Client: What surface of the putative membrane protein YkoI, from an unclassified Pseudoxanthomonas, does this 77-residue minibinder cover?

Target, possibly a single domain: MKMALCVALGLFGACLTTAQAAEPVGPQQVITLLQQAGYGEVRDLEYDDGLWEAEIRRPYGLWDEVSVDPATGEIFDLRGNRKVLSMRDLLAKLEGQGYRAFTDIDRDAGVWEVEATDPQGRRVDLKVSGYDGRILNSKFDD

Starting binder: MSEEEYKRLLRKLFELQVEKFVERMREQPGVTARMTDEEREEEARDYYLGFFTEKELKSLGFDDEEIEEIRREARRQ

The predicted pose of the binder on its target:
């Protein structure tokens, strides 16, 4: 058994600029993030099926919904500056991922909620990004 | 998916969004809490129609004149 090996450790000046994975965004951070994004009043913060959900006050005095992905801090807002996929485009993207037999489709803030059959033939309730069709959460439909 | 099934799902989406908004209006203090459900439904429909594309509005059965009015009203919000 040989113990001695060359340990070459002469890399100084190497910049360790690592993109650290974001920690899941907690409730205090969600409120702060929404306030920093320009949402004035926030209420009724709730975590539901993998997303933070909150109500924000619109300029006309209406309370409306937004969602926040805890993994990324991404804000889903139907009236935001990012376009939300139409139902037709959403379904085409999900079909491309192997989902089929869509039922009970809803849109909540900038998030699509879809009942479908997954690629393994199981019924699932999906939360899907309205911006790009990424699956945010999948739960078996009992 | 057939075009008929797509239109059925789109109609169902619209009705669900309206229903959820009416529920929210019942819970808010002030004027919306004192409306009738018929008044709330009309307000909710006006609010959500502005979020549909022109193609979606056509699929829901609106004609060009109705779509222009929906677009005009949405710009006021």
């Amino acid at each position: 058994m040989k113990m001695a090996l060359c340990v070459a450790l002469g890399l100084f000046g190497a910049c360790l600029t690592t993109a650290q994975a974001a920690e899941p965004v907690g409730p205090q951070q969600v409120i702060t993030l929404l306030q920093q994004a320009g949402y004035g009043e926030v209420r009724d913060l709730e975590y539901d099926d993998g997303l933070w959900e909150a109500e924000i006050r619109r300029p006309y005095g209406l309370w409306d919904e937004v969602s926040v992905d805890p993994a990324t801090g991404e804000i889903f807002d139907l009236r935001g500056n990012r376009k939300v996929l139409s139902m037709r485009d959403l379904l085409a993207k999900l079909e491309g991922q192997g989902y089929r037999a869509f039922t009970d489709i809803d849109r909540d803030a900038g998030v699509w909620e879809v009942e479908a059959t997954d690629p393994q033939g199981r019924r699932v309730d999906l939360k899907v990004s309205g911006y790009d069709g990424r699956i945010l959460n999948s739960k078996f439909d009992d | 998916m057939s075009e008929e099934e797509y239109k059925r799902l789109l109609r169902k989406l619209f009705e669900l969004q309206v229903e959820k908004f009416v529920e929210r209006m019942r819970e808010q203090p002030g004027v919306t809490a004192r409306m009738t459900d018929e008044e709330r439904e009309e307000e909710a429909r006006d609010y959500y129609l502005g979020f549909f594309t022109e193609k979606e509005l056509k699929s829901l059965g609106f004609d060009d004149e109705e779509i222009e009015e929906i677009r005009r009203e949405a710009r006021r919000q």

Consultant: The binder's first helix lies across the target's helical M87 and R88 and a charged strand carrying D104, D106 and R107. Its third helix meets target loop residues L78 and R79. All structures and outcomes here come from computational prediction, not measurement.

Client: With the start as our working design, what do the binder edits K12R, Y47F and Y48F do?

Consultant: Predicted binding is weaker. K12 originally forms a salt bridge with target D104, Y47 hydrogen-bonds to target D64, and Y48 rests on target L78. Phenylalanine lacks tyrosine's hydroxyl, which may matter at position 47, but the variant cannot be placed reliably.

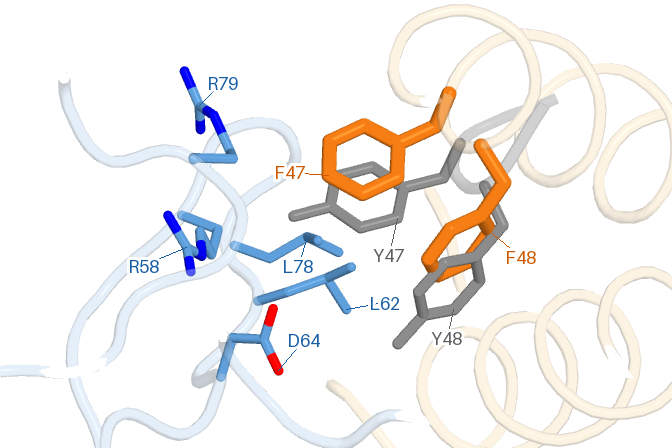
Y47F and Y48F, with old side chains gray, new ones orange, and target residues including D64, L78 and R79 blue. These views use one predicted model apiece and draw its polar contacts as dashes; the description keeps to bonds found in a majority of the models.

Client: What about L13P and Q17E in the first helix?

Consultant: This variant comes out far behind in the prediction. In the working design, L13 lies against target D106, R107 and W112, while Q17 hydrogen-bonds to that arginine's backbone. The new arrangement is uncertain, but proline could disrupt the helix, and glutamate adds negative charge near target aspartates.

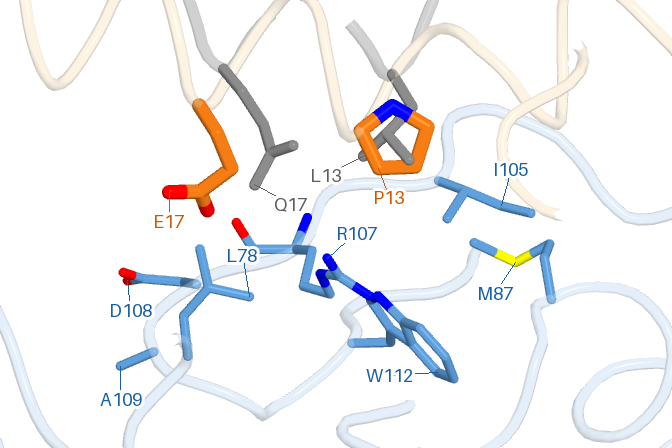
L13P and Q17E, with target R107, D108 and W112.

Client: And M1I with F51Q?

Consultant: Predicted affinity decreases. I1 keeps methionine's contact with target F102 and gains a backbone hydrogen bond to target E95, but leaves target L91. In the third helix, Q51 only grazes target L78 and R79, which phenylalanine covers. Either loss of packing could be responsible.

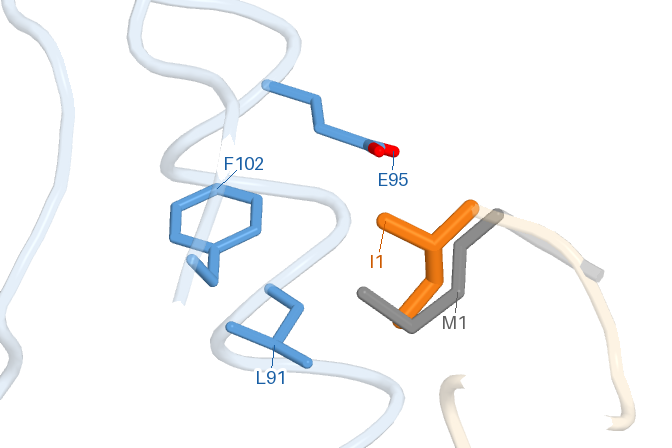
M1I, with target L91, E95 and F102.

Client: How do L9K, Y48L and E56S fare?

Consultant: Predicted binding is greatly reduced, and no dependable placement emerges. Beforehand, L9 touches target M87, E56 hydrogen-bonds to its backbone, and Y48 meets target L78. A charge beside the nonpolar methionine may be costly, though the two shortened side chains could also contribute.

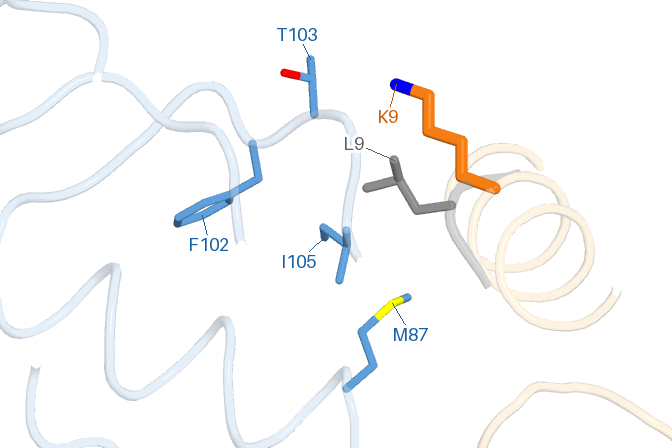
L9K laid onto the earlier design's pose, with target M87, F102, T103 and I105.

Client: Suppose the edits are K12P, Q17H, Q28R and Q77R?

Consultant: That is a much poorer predicted binder. The original residues contact target D104, R107, W63 and R79, respectively, and their replacements' contacts are unresolved. Proline is a plausible cause, since it removes a salt-bridging charge and strains the first helix.

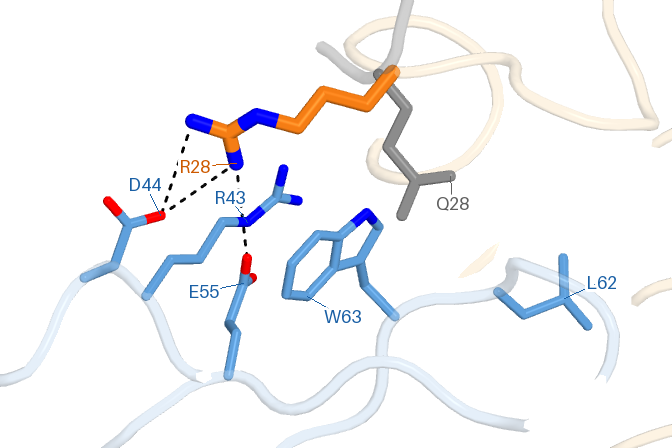
Q28R, with target R43, L62 and W63.

Client: What happens with E3Y and L10K?

Consultant: Predicted affinity decreases sharply, leaving no trustworthy model of the complex. Tyrosine cannot reproduce E3's salt bridge to target R88, and lysine puts a charge where L10 nestles against target M87. Both could loosen the beginning of the first helix.

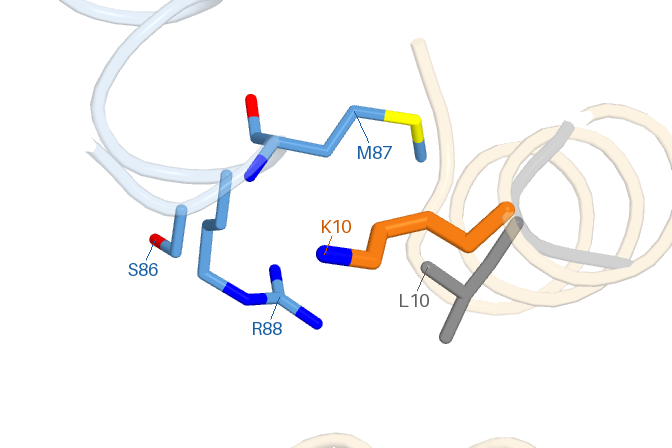
L10K laid onto the earlier design's pose, with target S86, M87 and R88.

Client: And L13A with L16V?

Consultant: The pair comes out behind in the prediction. A13 touches target I105 in place of leucine's partners D106, R107 and W112. V16 settles against target D106, which L16 only brushes, but binder L9 loses its packing with target M87. The smaller side chains probably fill this surface less well.

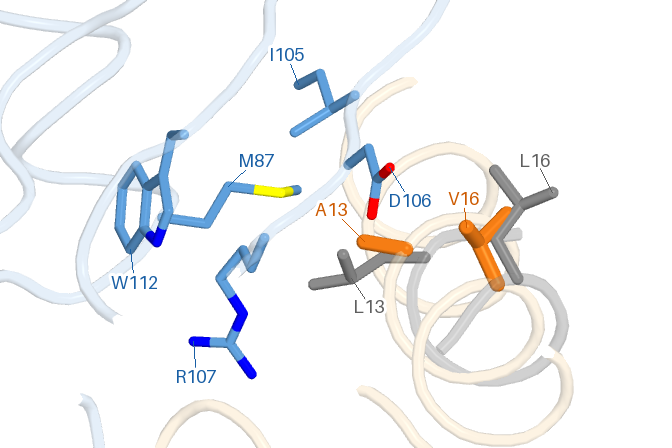
L13A and L16V, with target M87, I105, D106, R107 and W112.

Client: How about L16K, E23R, Q28N and T53D?

Consultant: Predicted binding is stronger, and this becomes the working design. Where leucine makes little contact, K16 forms a salt bridge with target D104, hydrogen-bonds to the backbone of target I105 and lies along target D106. N28 retains the loop's contact with target W63, while positions 23 and 53 have no steady partner before or after. Lysine's match to the acidic strand is the likeliest explanation, though no variant isolates it.

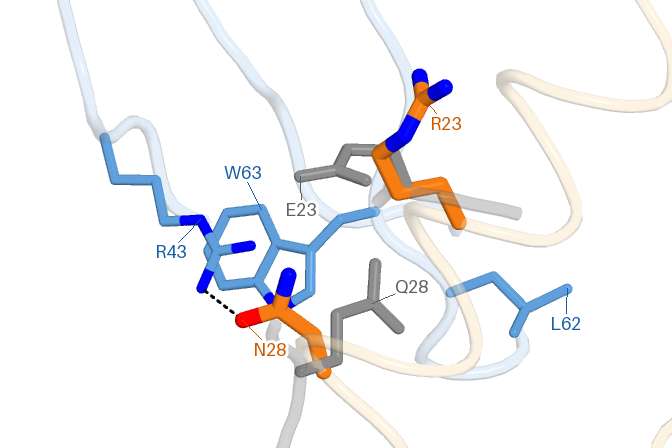
Q28N and E23R, with target R43, L62 and W63.

Client: From there, what do G50L and E66V do?

Consultant: Predicted binding is reduced. L50 in the third helix reaches target L78, which glycine does not, and position 66 stays out of contact. Binder L13 gains target M87, while binder E56 trades its hydrogen bond to that residue's backbone for a salt bridge with target R88. These contacts do not clearly explain the decline.

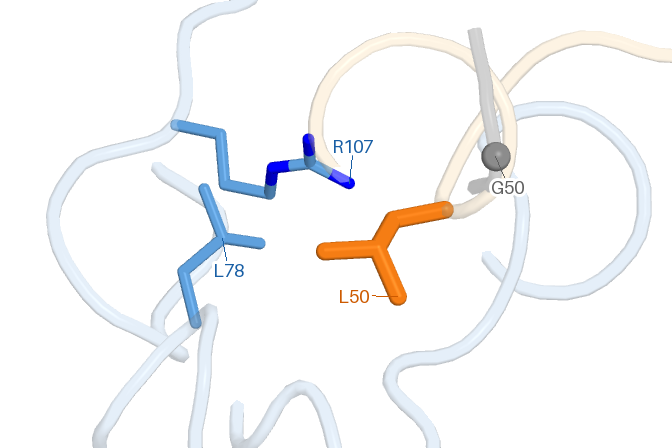
G50L, with the old binder laid onto the new pose beside target L78 and R107.

Client: What of E3M, L9F, Q17V and V31A?

Consultant: Predicted binding is far weaker, and the bound geometry is uncertain. The edits remove the charge E3 pairs with target R88 and the amide Q17 offers to target D106 and R107. They also add bulk near target F102 and shorten V31, which leans on target L62. No single edit can be blamed.

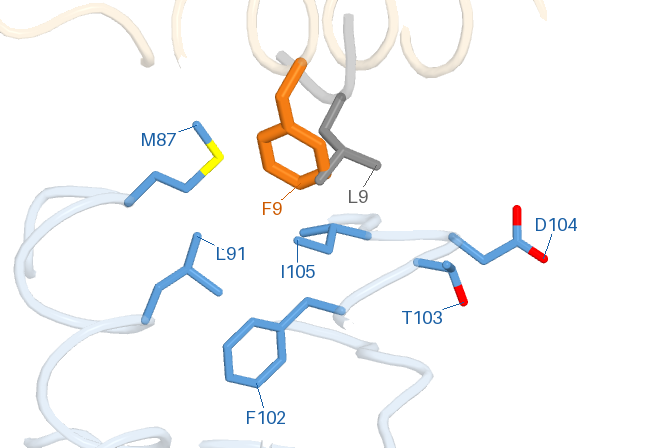
L9F, with target M87, F102, T103 and I105.

Client: And E3Y, L13W, K16E and N28G?

Consultant: This variant falls far behind in the prediction. E16 loses lysine's contacts with target D104, I105 and D106, plausibly through charge repulsion. Y3 touches target R88 without the salt bridge, W13 shifts from target W112 toward M87 and R107, and G28 loses target W63. Binder Q17 also lets go of target R107.

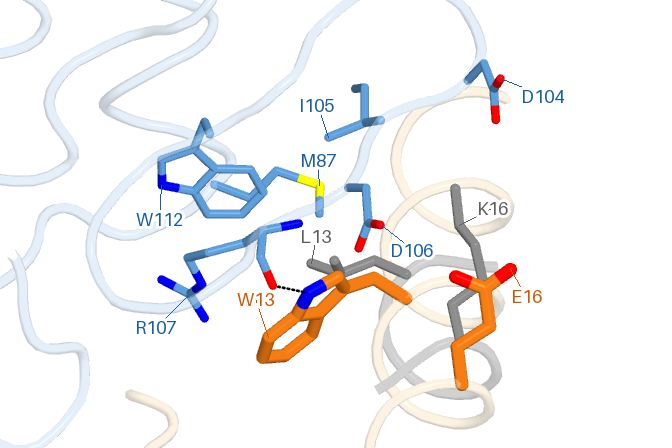
L13W and K16E, with target M87, D104, D106, R107 and W112.

Client: What follows from Y6F and F51M?

Consultant: Predicted binding is essentially unchanged, so the working design stays. F6 keeps tyrosine's contacts with target M87 and R88 and adds target L91. M51 covers target L78 and R79 as phenylalanine does. Nonpolar bulk appears sufficient at both positions.

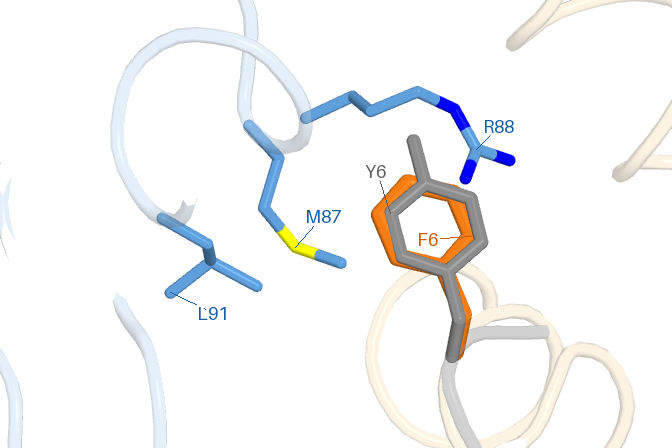
Y6F, with target M87, R88 and L91.

Client: How do M1S, L13K, Y48H and E56R compare?

Consultant: They make a much poorer predicted binder, with no reliable placement. Polar side chains replace those packed against target L91 and F102 (M1), D106 and W112 (L13), and L78 (Y48). E56, which hydrogen-bonds to the backbone of target M87, reverses charge. Lost hydrophobic packing is one reasonable reading.

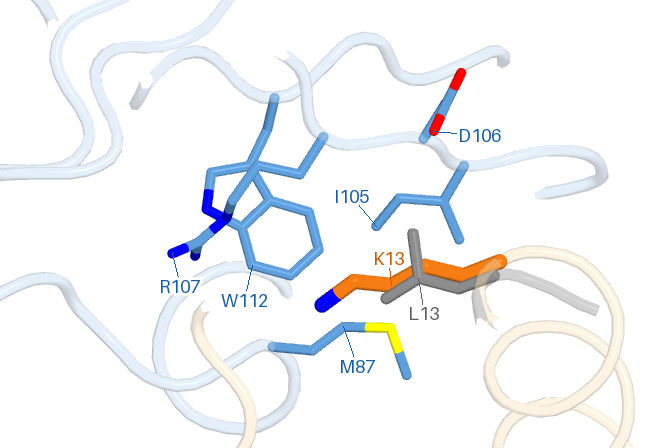
L13K, with target M87, D106, R107 and W112.

Client: What about V31I, G50L and Q77R?

Consultant: Predicted affinity decreases. In the second helix, I31 loses valine's contact with target L62, perhaps because the larger side chain fits less well. Positions 50 and 77 make no lasting contact before or after.

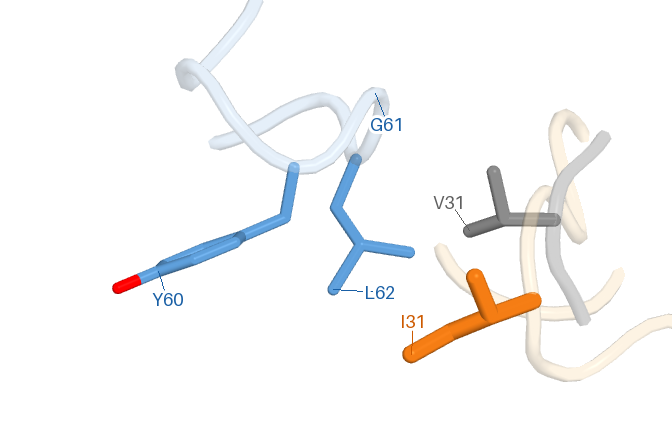
V31I, with target Y60, G61 and L62.

Client: And L49G with G50L?

Consultant: Predicted binding is improved, and both edits enter the working design. Neither position has a steady partner beforehand, and afterward G49 merely skims target R107. Elsewhere, binder L9 gains target F102 and T103, and binder M1 gains a backbone hydrogen bond to target E95, while binder Q17 loses target D106 and R107. Since G50L also appears in two poorer variants, its context seems to matter, and the pair may alter how the binder sits.

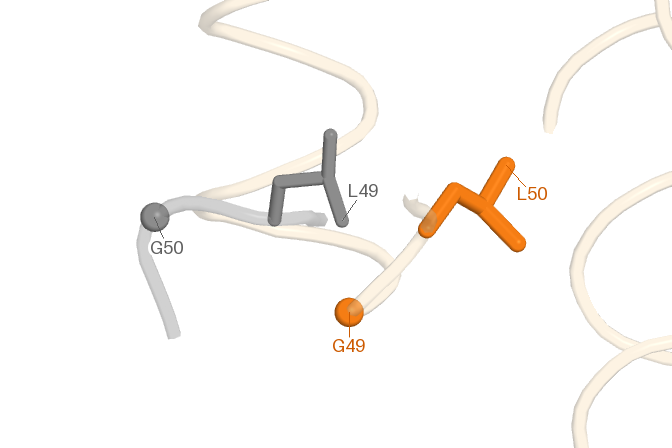
L49G and G50L, with no target residue close enough to be drawn.

Client: What do D46E, Y48F and E66V do?

Consultant: The variant comes out ahead in the prediction and becomes the working design. E46 just reaches target R79, F48 loses tyrosine's faint contact with target R107, and position 66 still has no partner. Binder Q17 regains its hydrogen bonds to target D106 and R107, and binder L50 meets target L78, while binder Y47 loses target L78, R79 and R107. The benefit looks indirect, and Y48F and E66V each also occur in a poorer variant.

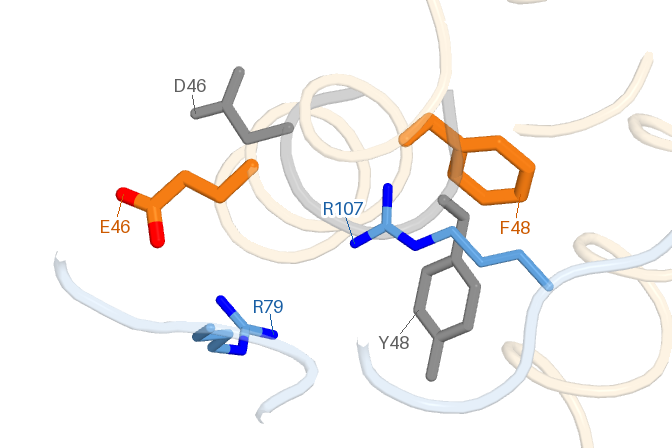
D46E and Y48F, with target R79 and R107.

Client: Which design is best overall?

Consultant: That one, carrying L16K, E23R, Q28N, D46E, Y48F, L49G, G50L and T53D. Its predicted binding is far stronger than the start's, and its interface is modelled with confidence.

Final binder: MSEEEYKRLLRKLFEKQVEKFVRRMRENPGVTARMTDEEREEEAREYFGLFFDEKELKSLGFDDEVIEEIRREARRQ

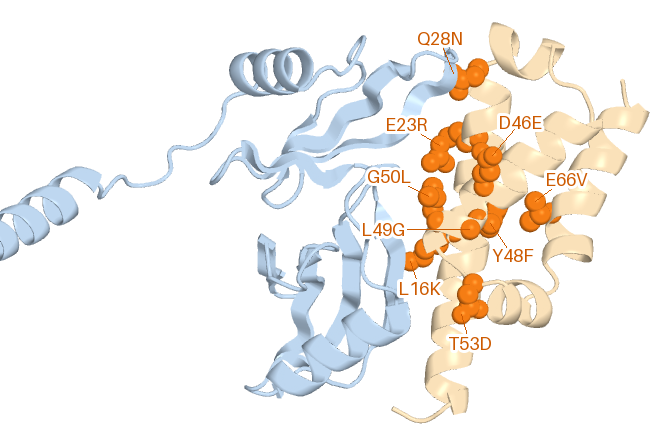
The final complex, with the target pale blue, the binder pale orange, and side chains that differ from the start as orange spheres.

Client: So what does this target want from a binder?

Consultant: The predictions favor an intact first helix offering two kinds of chemistry. Hydrophobic side chains at binder positions 1, 6, 9, 10 and 13 cover target M87, L91, F102 and W112, with binder E3 pairing with target R88 alongside. Lysines at 12, 16 and 20 and glutamine at 17 engage the aspartates and backbone of the target strand from T103 to D108.

Around that core, binder R24 pairs with target D64 and binder E43 with target R79. Binder N28 and V31 rest on target L62, while nonpolar residues at 50 and 51 cover target L78, R79 and R107.

The predictions disfavor variants with proline in the first helix, lysine at 9, 10 or 13, a negative charge at 16, or no acidic residue at 3. Because the edits come in groups, each of these preferences remains an inference.